# Questions at the tryptophan loop: a minibinder on a WXG100 protein

The most distinctive feature of this site is a lone tryptophan in the loop between the target's two long helices. It belongs to the Trp-X-Gly motif that gives the family its name. The target is a WXG100 family type VII secretion protein from Mycobacteriaceae, and the binder is a 65-residue minibinder. No laboratory affinity measurement backs anything below: structures and outcomes alike are computed predictions.

Target sequence: MTLSLTPAEAQSKIQQIEDARNQAVATLQKIEDSQQQMLGSAWKGGSATTYGQTSATQNEDINQIISNLNQIVETASAQIRSVANLDNG

Starting binder: QKIPEKNGKDYDDFAKNLIRLFKNIIASFSKSLLKEIKSELKKDPDDEKLKKFYDEFIEIYKKFI

The tryptophan is target W43. In the starting model, binder D47 hydrogen-bonds to it and K49 lies beside it. Binder helix 1 runs along a largely hydrophobic surface including target I17, A20, L69 and V73, while helix 2 covers target I31, S34 and M38. Each variant below is compared with the reference, the best design so far.

## E5L/F53Y

What happens when E5, in the binder's first loop, becomes leucine and F53, in helix 2, becomes tyrosine?

Prediction: the variant underperforms the reference in silico, and the reference stays unchanged. Binder E5 has no steady target contact, whereas L5 reaches target Q79. F53 sits against target S34, Q35, M38 and Y51; Y53 keeps all but Y51. The tyrosine's added polarity may suit this patch less well, but the pair does not separate the two substitutions.

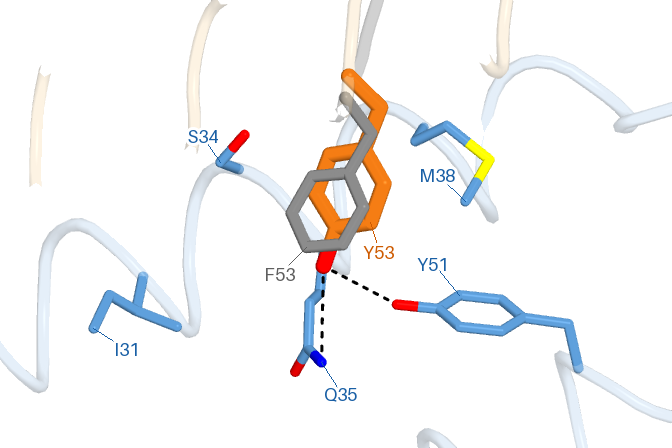
Close-up of F53Y with target residues I31, S34, Q35, M38 and Y51; the old side chain is gray, the new one orange and the target's residues blue. The close-ups each come from a single predicted structure, whose polar contacts are dashed; a bond that most other predictions lack is treated as absent in the text.

## E5L/I26V

What if E5L is instead paired with I26V, a trim of one hydrophobic side chain in helix 1?

Prediction: a predicted gain, so both substitutions enter the reference. Binder L5 now meets target V83, where E5 had no steady partner. V26 keeps the contacts of I26 with target A24 and L28, and binder F29 adds target Q58. A hydrophobic residue at 5 plausibly suits V83 better than a charged one, though the credit is shared.

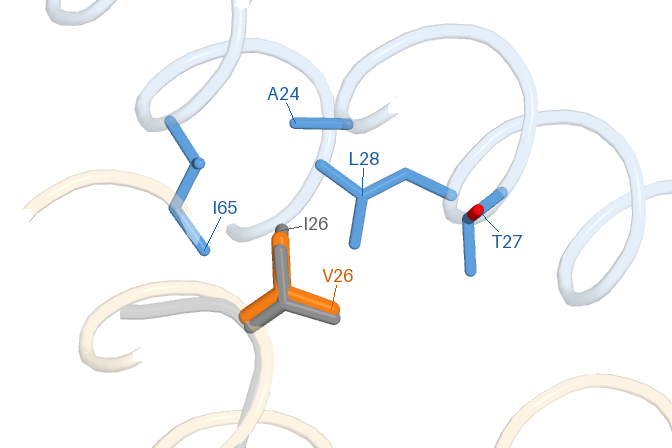
Close-up of I26V with target residues A24, T27, L28 and I65.

## D12E/I19V

Do two conservative substitutions in helix 1, one acidic and one hydrophobic, alter the ranking?

Prediction: the variant is predicted to be neutral, and the reference stays. Binder D12 forms a salt bridge with target K13; E12 still touches K13 but without that bridge. V19 holds on to target A20, as I19 did. Both substitutions preserve the general character of the side chain, which may be why little changes.

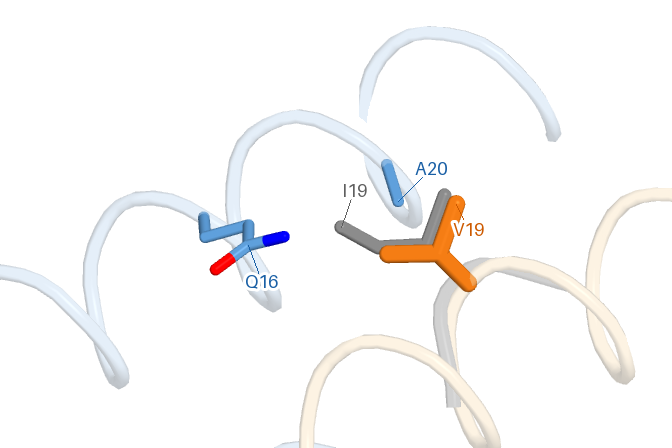
Close-up of I19V with target residues Q16 and A20.

## Y11S/L50R

Can Y11 in helix 1 become serine while L50 in helix 2 becomes arginine?

Prediction: computed binding goes down by a large margin, and neither substitution is kept. Binder Y11 had rested on target L5 and V83, and L50 on target M38. The variant's model is too uncertain to assign replacement contacts. Swapping two largely hydrophobic contacts for a small polar residue and a charged one is a likely cost, but the two are not separated.

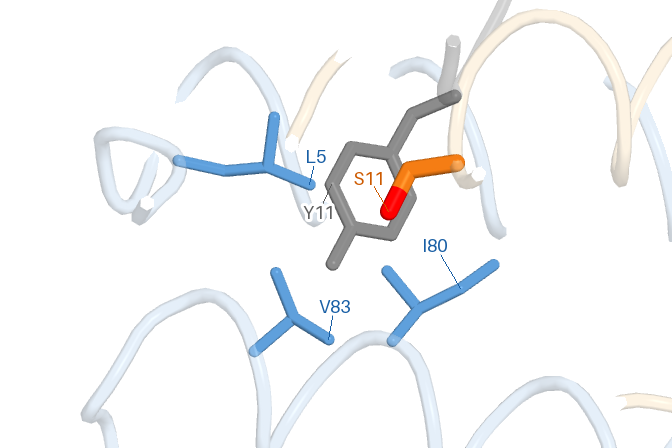
Close-up of Y11S with target residues L5, I80 and V83.

## Y11V

What does valine do at position 11, on its own?

Prediction: the variant outperforms the reference in silico, and Y11V is carried forward. Binder Y11 touches target L5 and V83; V11 keeps both and adds target K13 and I80. The inference is that a compact, wholly hydrophobic side chain suits this mostly aliphatic spot.

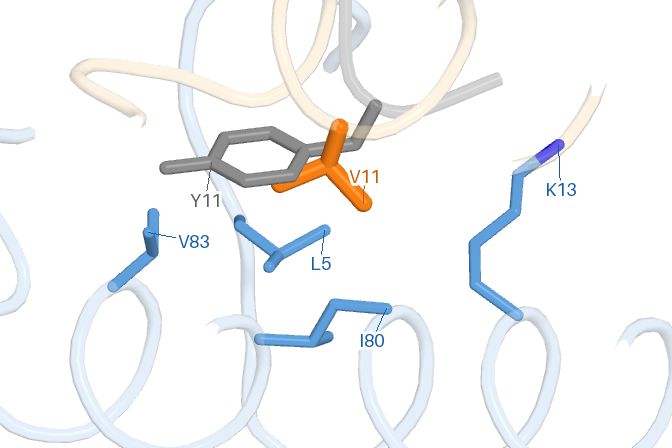
Close-up of Y11V with target residues L5, K13, I80 and V83.

## I3V/F29K

How does the design respond to I3V in the first loop and F29K in helix 1?

Prediction: the variant ranks worse, and the reference is unchanged. Binder I3 has no steady contact, and V3 only grazes target Q79. F29 lies on target L28, Q58, I62 and I65. K29 still touches L28, I62 and I65, hydrogen-bonds to Q58 and forms a salt bridge with target D61. Placing a charge among hydrophobic residues may cost more than these polar contacts return, though I3V came along too.

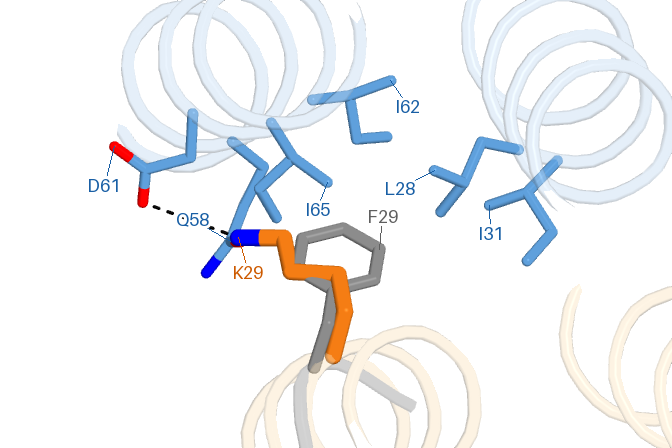
Close-up of F29K with target residues L28, I31, Q58, D61, I62 and I65.

## F22Y/I60L

What follows when F22 in helix 1 gains a hydroxyl and I60 in helix 2 becomes leucine?

Prediction: a large predicted loss, so neither is adopted. Binder F22 touches target I17, A20, R21, L69, I72 and V73. Y22 gives up I17 and I72, gains A24 and I66, and hydrogen-bonds to the N70 side chain and the backbone of L69 and N70. L60 keeps target K30 and I31. Elsewhere, binder L5 leaves V83 and F14 leaves I80. These contacts do not explain so large a drop, nor which substitution causes it.

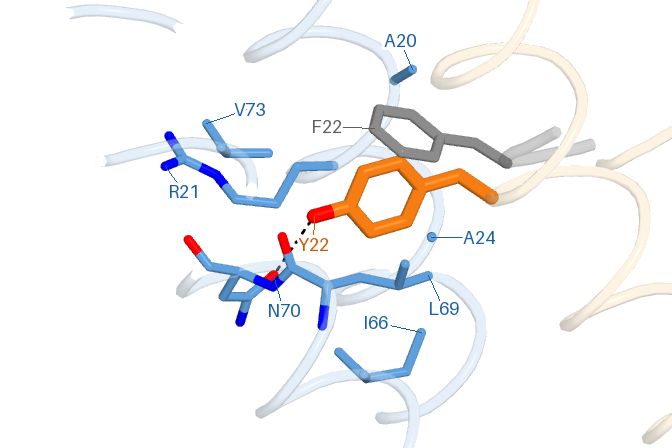
Close-up of F22Y with target residues A20, R21, A24, I66, L69, N70 and V73.

## F29K

And what if lysine at position 29 is the only substitution?

Prediction: computed binding goes down, and F29 remains in the reference. Binder K29 again hydrogen-bonds to target Q58 and pairs with D61, and it still touches I62 and I65, but the L28 contact of F29 is gone. With nothing else changed, the loss belongs to this substitution; a charge replacing a hydrophobic aromatic is the likely reason.

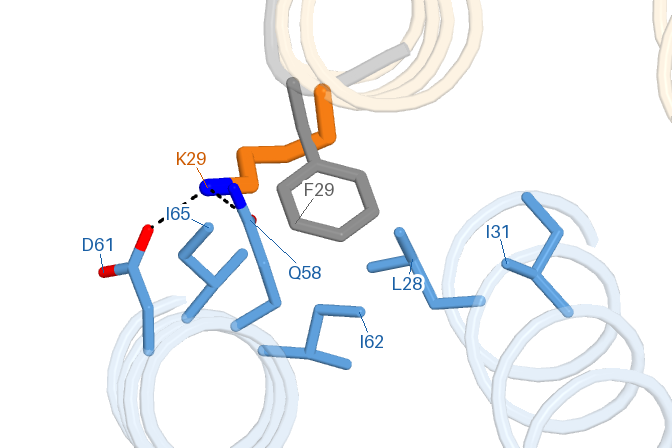
Close-up of F29K with target residues L28, I31, Q58, D61, I62 and I65.

## K2E/E40K/K49R/E56P

Can four polar or charged positions, spread from the first loop to helix 2, be rewritten together?

Prediction: the variant is predicted to be strongly deleterious, and none of the four is kept. Binder K2 loses its faint touch on target T75 and Q79, E40 its contacts with T50 and Y51, and E56 its hydrogen bond to S34. K49 had touched S41, A42 and W43 and bonded to the A42 backbone; R49 touches only A42. Proline may also disturb helix 2, but the blame cannot be divided.

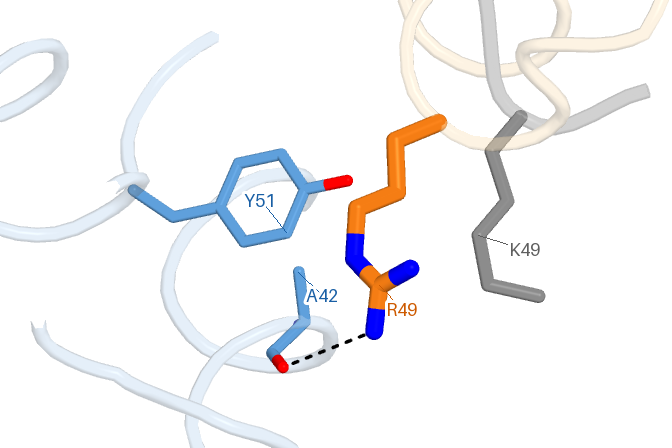
Close-up of K49R with target residues A42 and Y51, the old binder laid onto the new pose.

## D47P

What does proline do in place of D47, in the loop between the binder's helices?

Prediction: a large predicted loss, and D47 stays. Binder D47 both touches target W43 and hydrogen-bonds to it. P47 keeps the touch, adds Y51 and loses the bond. The whole pose shifts: binder L5 leaves V83, F14 leaves I80 and F22 leaves I17. Proline's side chain cannot replace aspartate's polar interaction, a probable part of the cost.

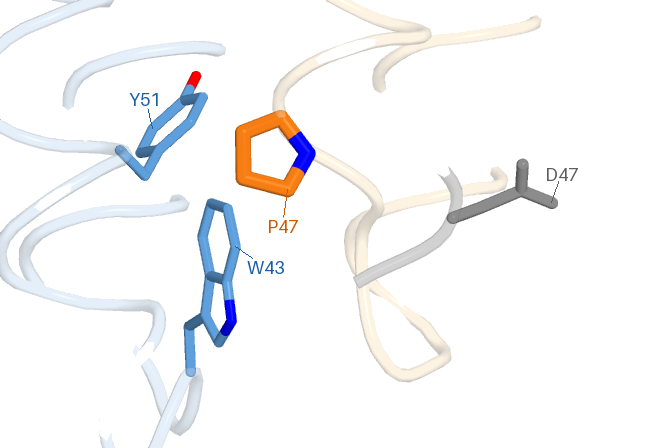
Close-up of D47P with target residues W43 and Y51, the old binder laid onto the new pose.

## I3L/G8F/F22I/F53Y

How does a variant fare with larger residues at 3 and 8, isoleucine at 22 and tyrosine at 53?

Prediction: it underperforms the reference in silico, and all four are dropped. Binder L3 merely brushes target Q79. F8 reaches L5, E9 and K13, but G8's backbone bond with target L3 is lost. I22 retains A20, R21 and L69 while losing I17, I72 and V73. Y53 keeps its neighbors and gains hydrogen bonds to Q35 and Y51. The smaller side chain at 22 may cover too little, but no substitution is isolated.

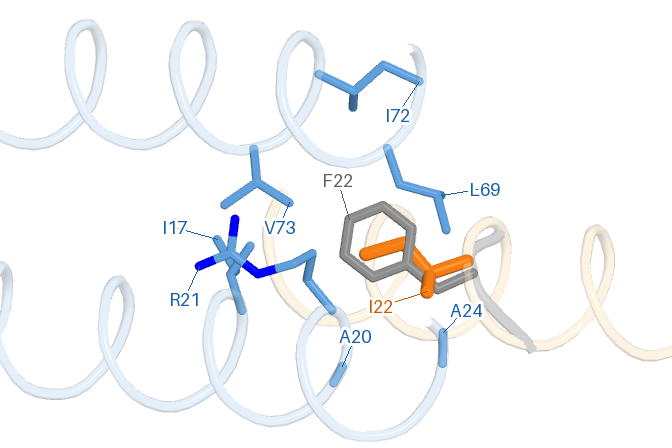
Close-up of F22I with target residues I17, A20, R21, A24, L69, I72 and V73.

## N24L/V26P/D47S/K49F

What if helix 1 takes N24L and V26P while the tryptophan contacts change through D47S and K49F?

Prediction: computed binding goes down sharply, and the reference stands. Binder L24, like N24, finds no steady contact. P26 keeps target A24 and L28 and adds T27. S47 loses both the touch and the hydrogen bond to W43. F49 meets M38, L39 and W43 but gives up S41 and A42. Proline within a helix is a likely liability, though four substitutions share the result.

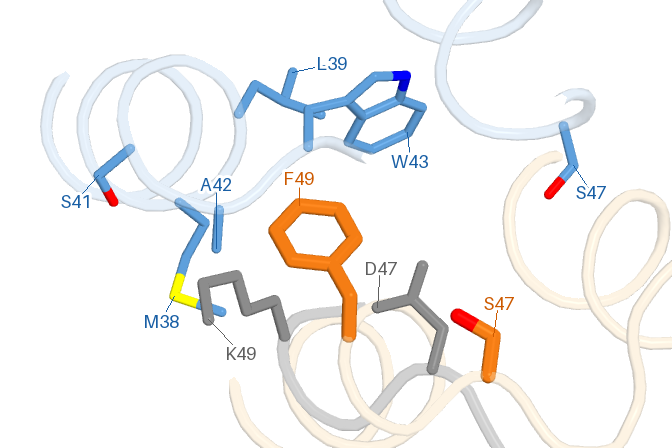
Close-up of K49F and D47S with target residues M38, L39, S41, A42, W43 and S47.

## A15V/F53W

Do bulkier side chains help at position 15 in helix 1 and position 53 in helix 2?

Prediction: the variant ranks worse, and neither is kept. Binder V15 holds target I17 and adds K13. W53 keeps S34, Q35 and M38 but loses the Y51 contact of F53. Tryptophan may simply be too large here, though A15V is not ruled out as the cause.

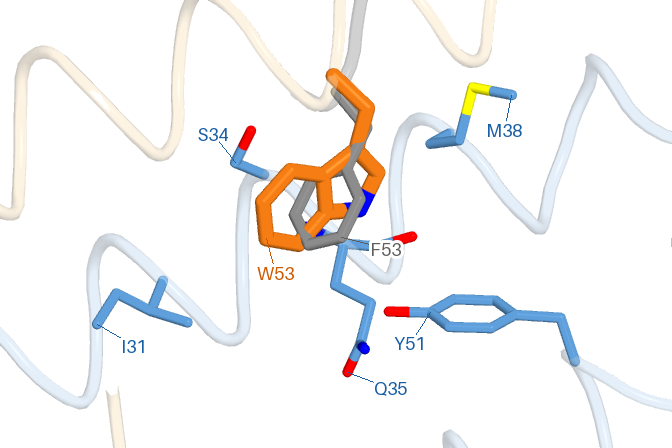
Close-up of F53W with target residues I31, S34, Q35, M38 and Y51.

## N7D

Does it matter if N7, in the first loop, becomes its acidic counterpart?

Prediction: the variant is predicted to be neutral, and N7 is retained. Binder N7 rests on target L3; D7 makes only faint contact with L3, V83 and D87. Nearness to the like-charged D87 may offset any benefit, but the contacts settle little.

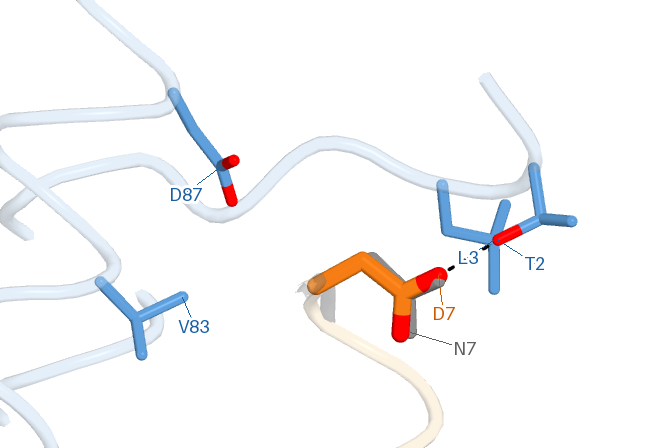
Close-up of N7D with target residues T2, L3, V83 and D87.

## P4D/F22Y/E36L/E40L

What does F22Y do alongside P4D in the loop and two glutamate-to-leucine substitutions late in helix 1?

Prediction: the variant outperforms the reference in silico, and all four are carried forward. Binder Y22 makes the same hydrogen bonds to target L69 and N70 described earlier. L36 touches Y51 and T54, where E36 touched only T54; L40 adds S47 to T50 and Y51. D4 grazes Q79, and I3 now meets T75, A76 and Q79. Leucines plausibly suit the Y51 side better than charges, but the gain belongs to the group.

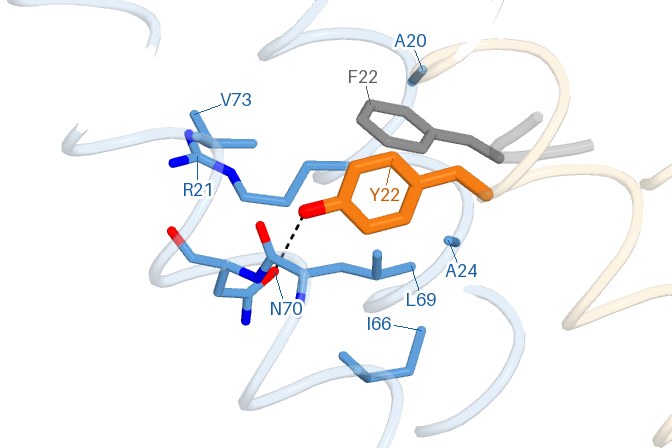
Close-up of F22Y with target residues A20, R21, A24, I66, L69, N70 and V73.

## V26P

What does proline at position 26 do by itself?

Prediction: a large predicted loss, so V26 stays. Binder P26 touches the same target residues as V26: A24, T27 and L28. Local contacts therefore do not explain the drop. Proline's poor fit inside a helix is the likelier reason, and binder Y22 and I25 do lose their contacts with target I66 and I62.

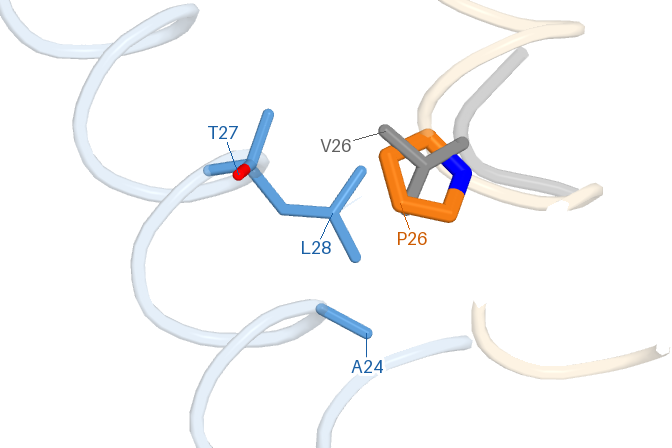
Close-up of V26P with target residues A24, T27 and L28.

## V11A/F29K

What if V11 shrinks to alanine while F29 becomes lysine?

Prediction: the variant ranks far worse, and the reference is unchanged. Binder V11 touches target L5, K13, I80 and V83; A11 barely reaches L5 and I80. K29 keeps L28 and I62 and hydrogen-bonds to Q58 and N59, but loses I31. Less hydrophobic contact at both positions is a reasonable inference, with the shares unknown.

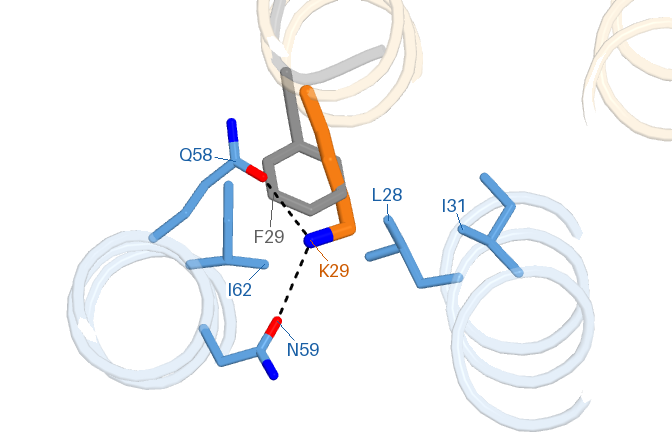
Close-up of F29K with target residues L28, I31, Q58, N59 and I62.

## F29N/L36R/K49L/F64M

Can polar residues at 29 and 36 be combined with hydrophobic ones at 49 and 64?

Prediction: computed binding goes down by a large margin, and none is adopted. Binder N29 hydrogen-bonds to target Q58 but keeps only I62 of F29's hydrophobic contacts. R36 gains hydrogen bonds to T54 and Q58. L49 loses K49's hydrogen bond to S41, and M64 loses Q23. New polar bonds evidently do not compensate, perhaps because hydrophobic contact is lost at 29.

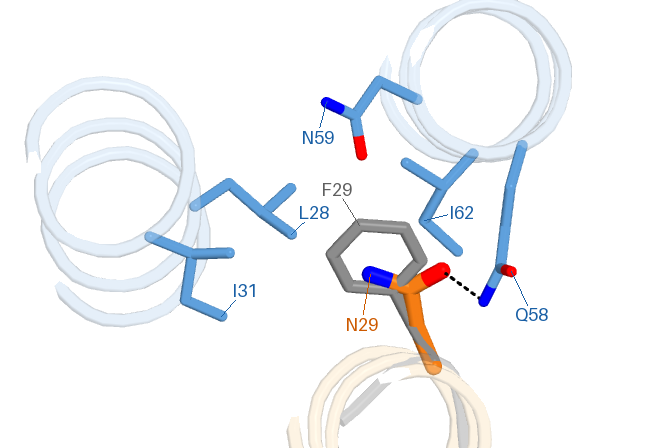
Close-up of F29N with target residues L28, I31, Q58, N59 and I62.

## I3S/K6Q/V26W/I60F

How does the binder take a polar swap at 3 and 6 with larger aromatics at 26 and 60?

Prediction: the variant is predicted to be strongly deleterious, and the reference stands. Binder I3 had touched target T75, A76 and Q79, V26 had touched A24, T27 and L28, and I60 had touched K30 and I31. The new model is too unsure to show what replaces them. Tryptophan may be too bulky at 26, but nothing isolates it.

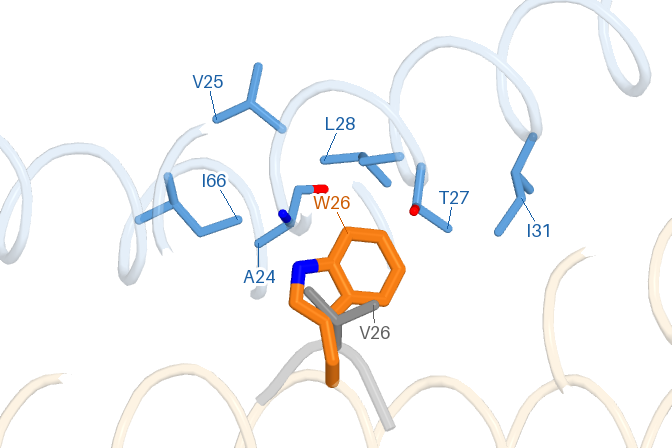
Close-up of V26W with target residues A24, V25, T27, L28, I31 and I66.

## The best design

Which design leads in the end? It is the reference carrying P4D, E5L, Y11V, F22Y, I26V, E36L and E40L, a large predicted gain over the start.

Final binder: QKIDLKNGKDVDDFAKNLIRLYKNIVASFSKSLLKLIKSLLKKDPDDEKLKKFYDEFIEIYKKFI

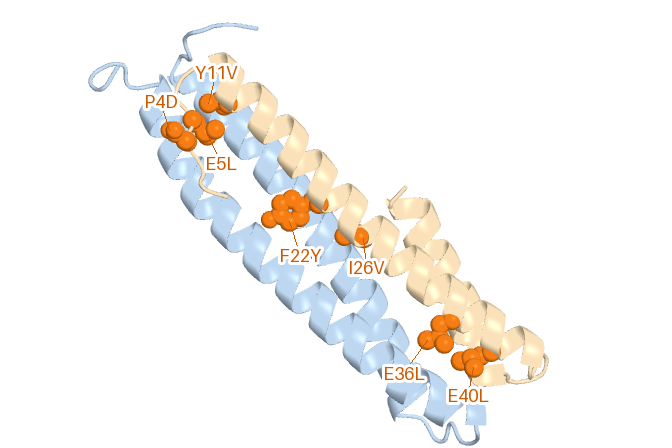
The whole final complex, with the target pale blue, the binder pale orange and the side chains that differ from the start as orange spheres.

## What does this target want from a binder?

The predictions favor a hydrophobic helix 1 with selected polar contacts. Position 11 wants a compact aliphatic side chain: valine alone brings a gain, while serine and alanine appear only in losing combinations. Position 29 wants phenylalanine; lysine alone is worse despite its polar bonds. Valine suits 26, and proline there is strongly disfavored.

Position 22 favors a broad aromatic. Tyrosine sits in the best design, but also in a losing pair, so its own effect remains open. Leucines at 36 and 40 look suitable beside target Y51, with their credit shared.

Around target W43, keep aspartate at 47, since proline alone costs much. Lysine at 49 seems worth keeping, although its replacements were never tested alone. In helix 2, phenylalanine at 53 is the safest choice: tyrosine and tryptophan appear only in variants that rank worse, always with company.

Above all, avoid proline within the helices, and do not trade hydrophobic contact for a new hydrogen bond or salt bridge on the assumption that it will pay.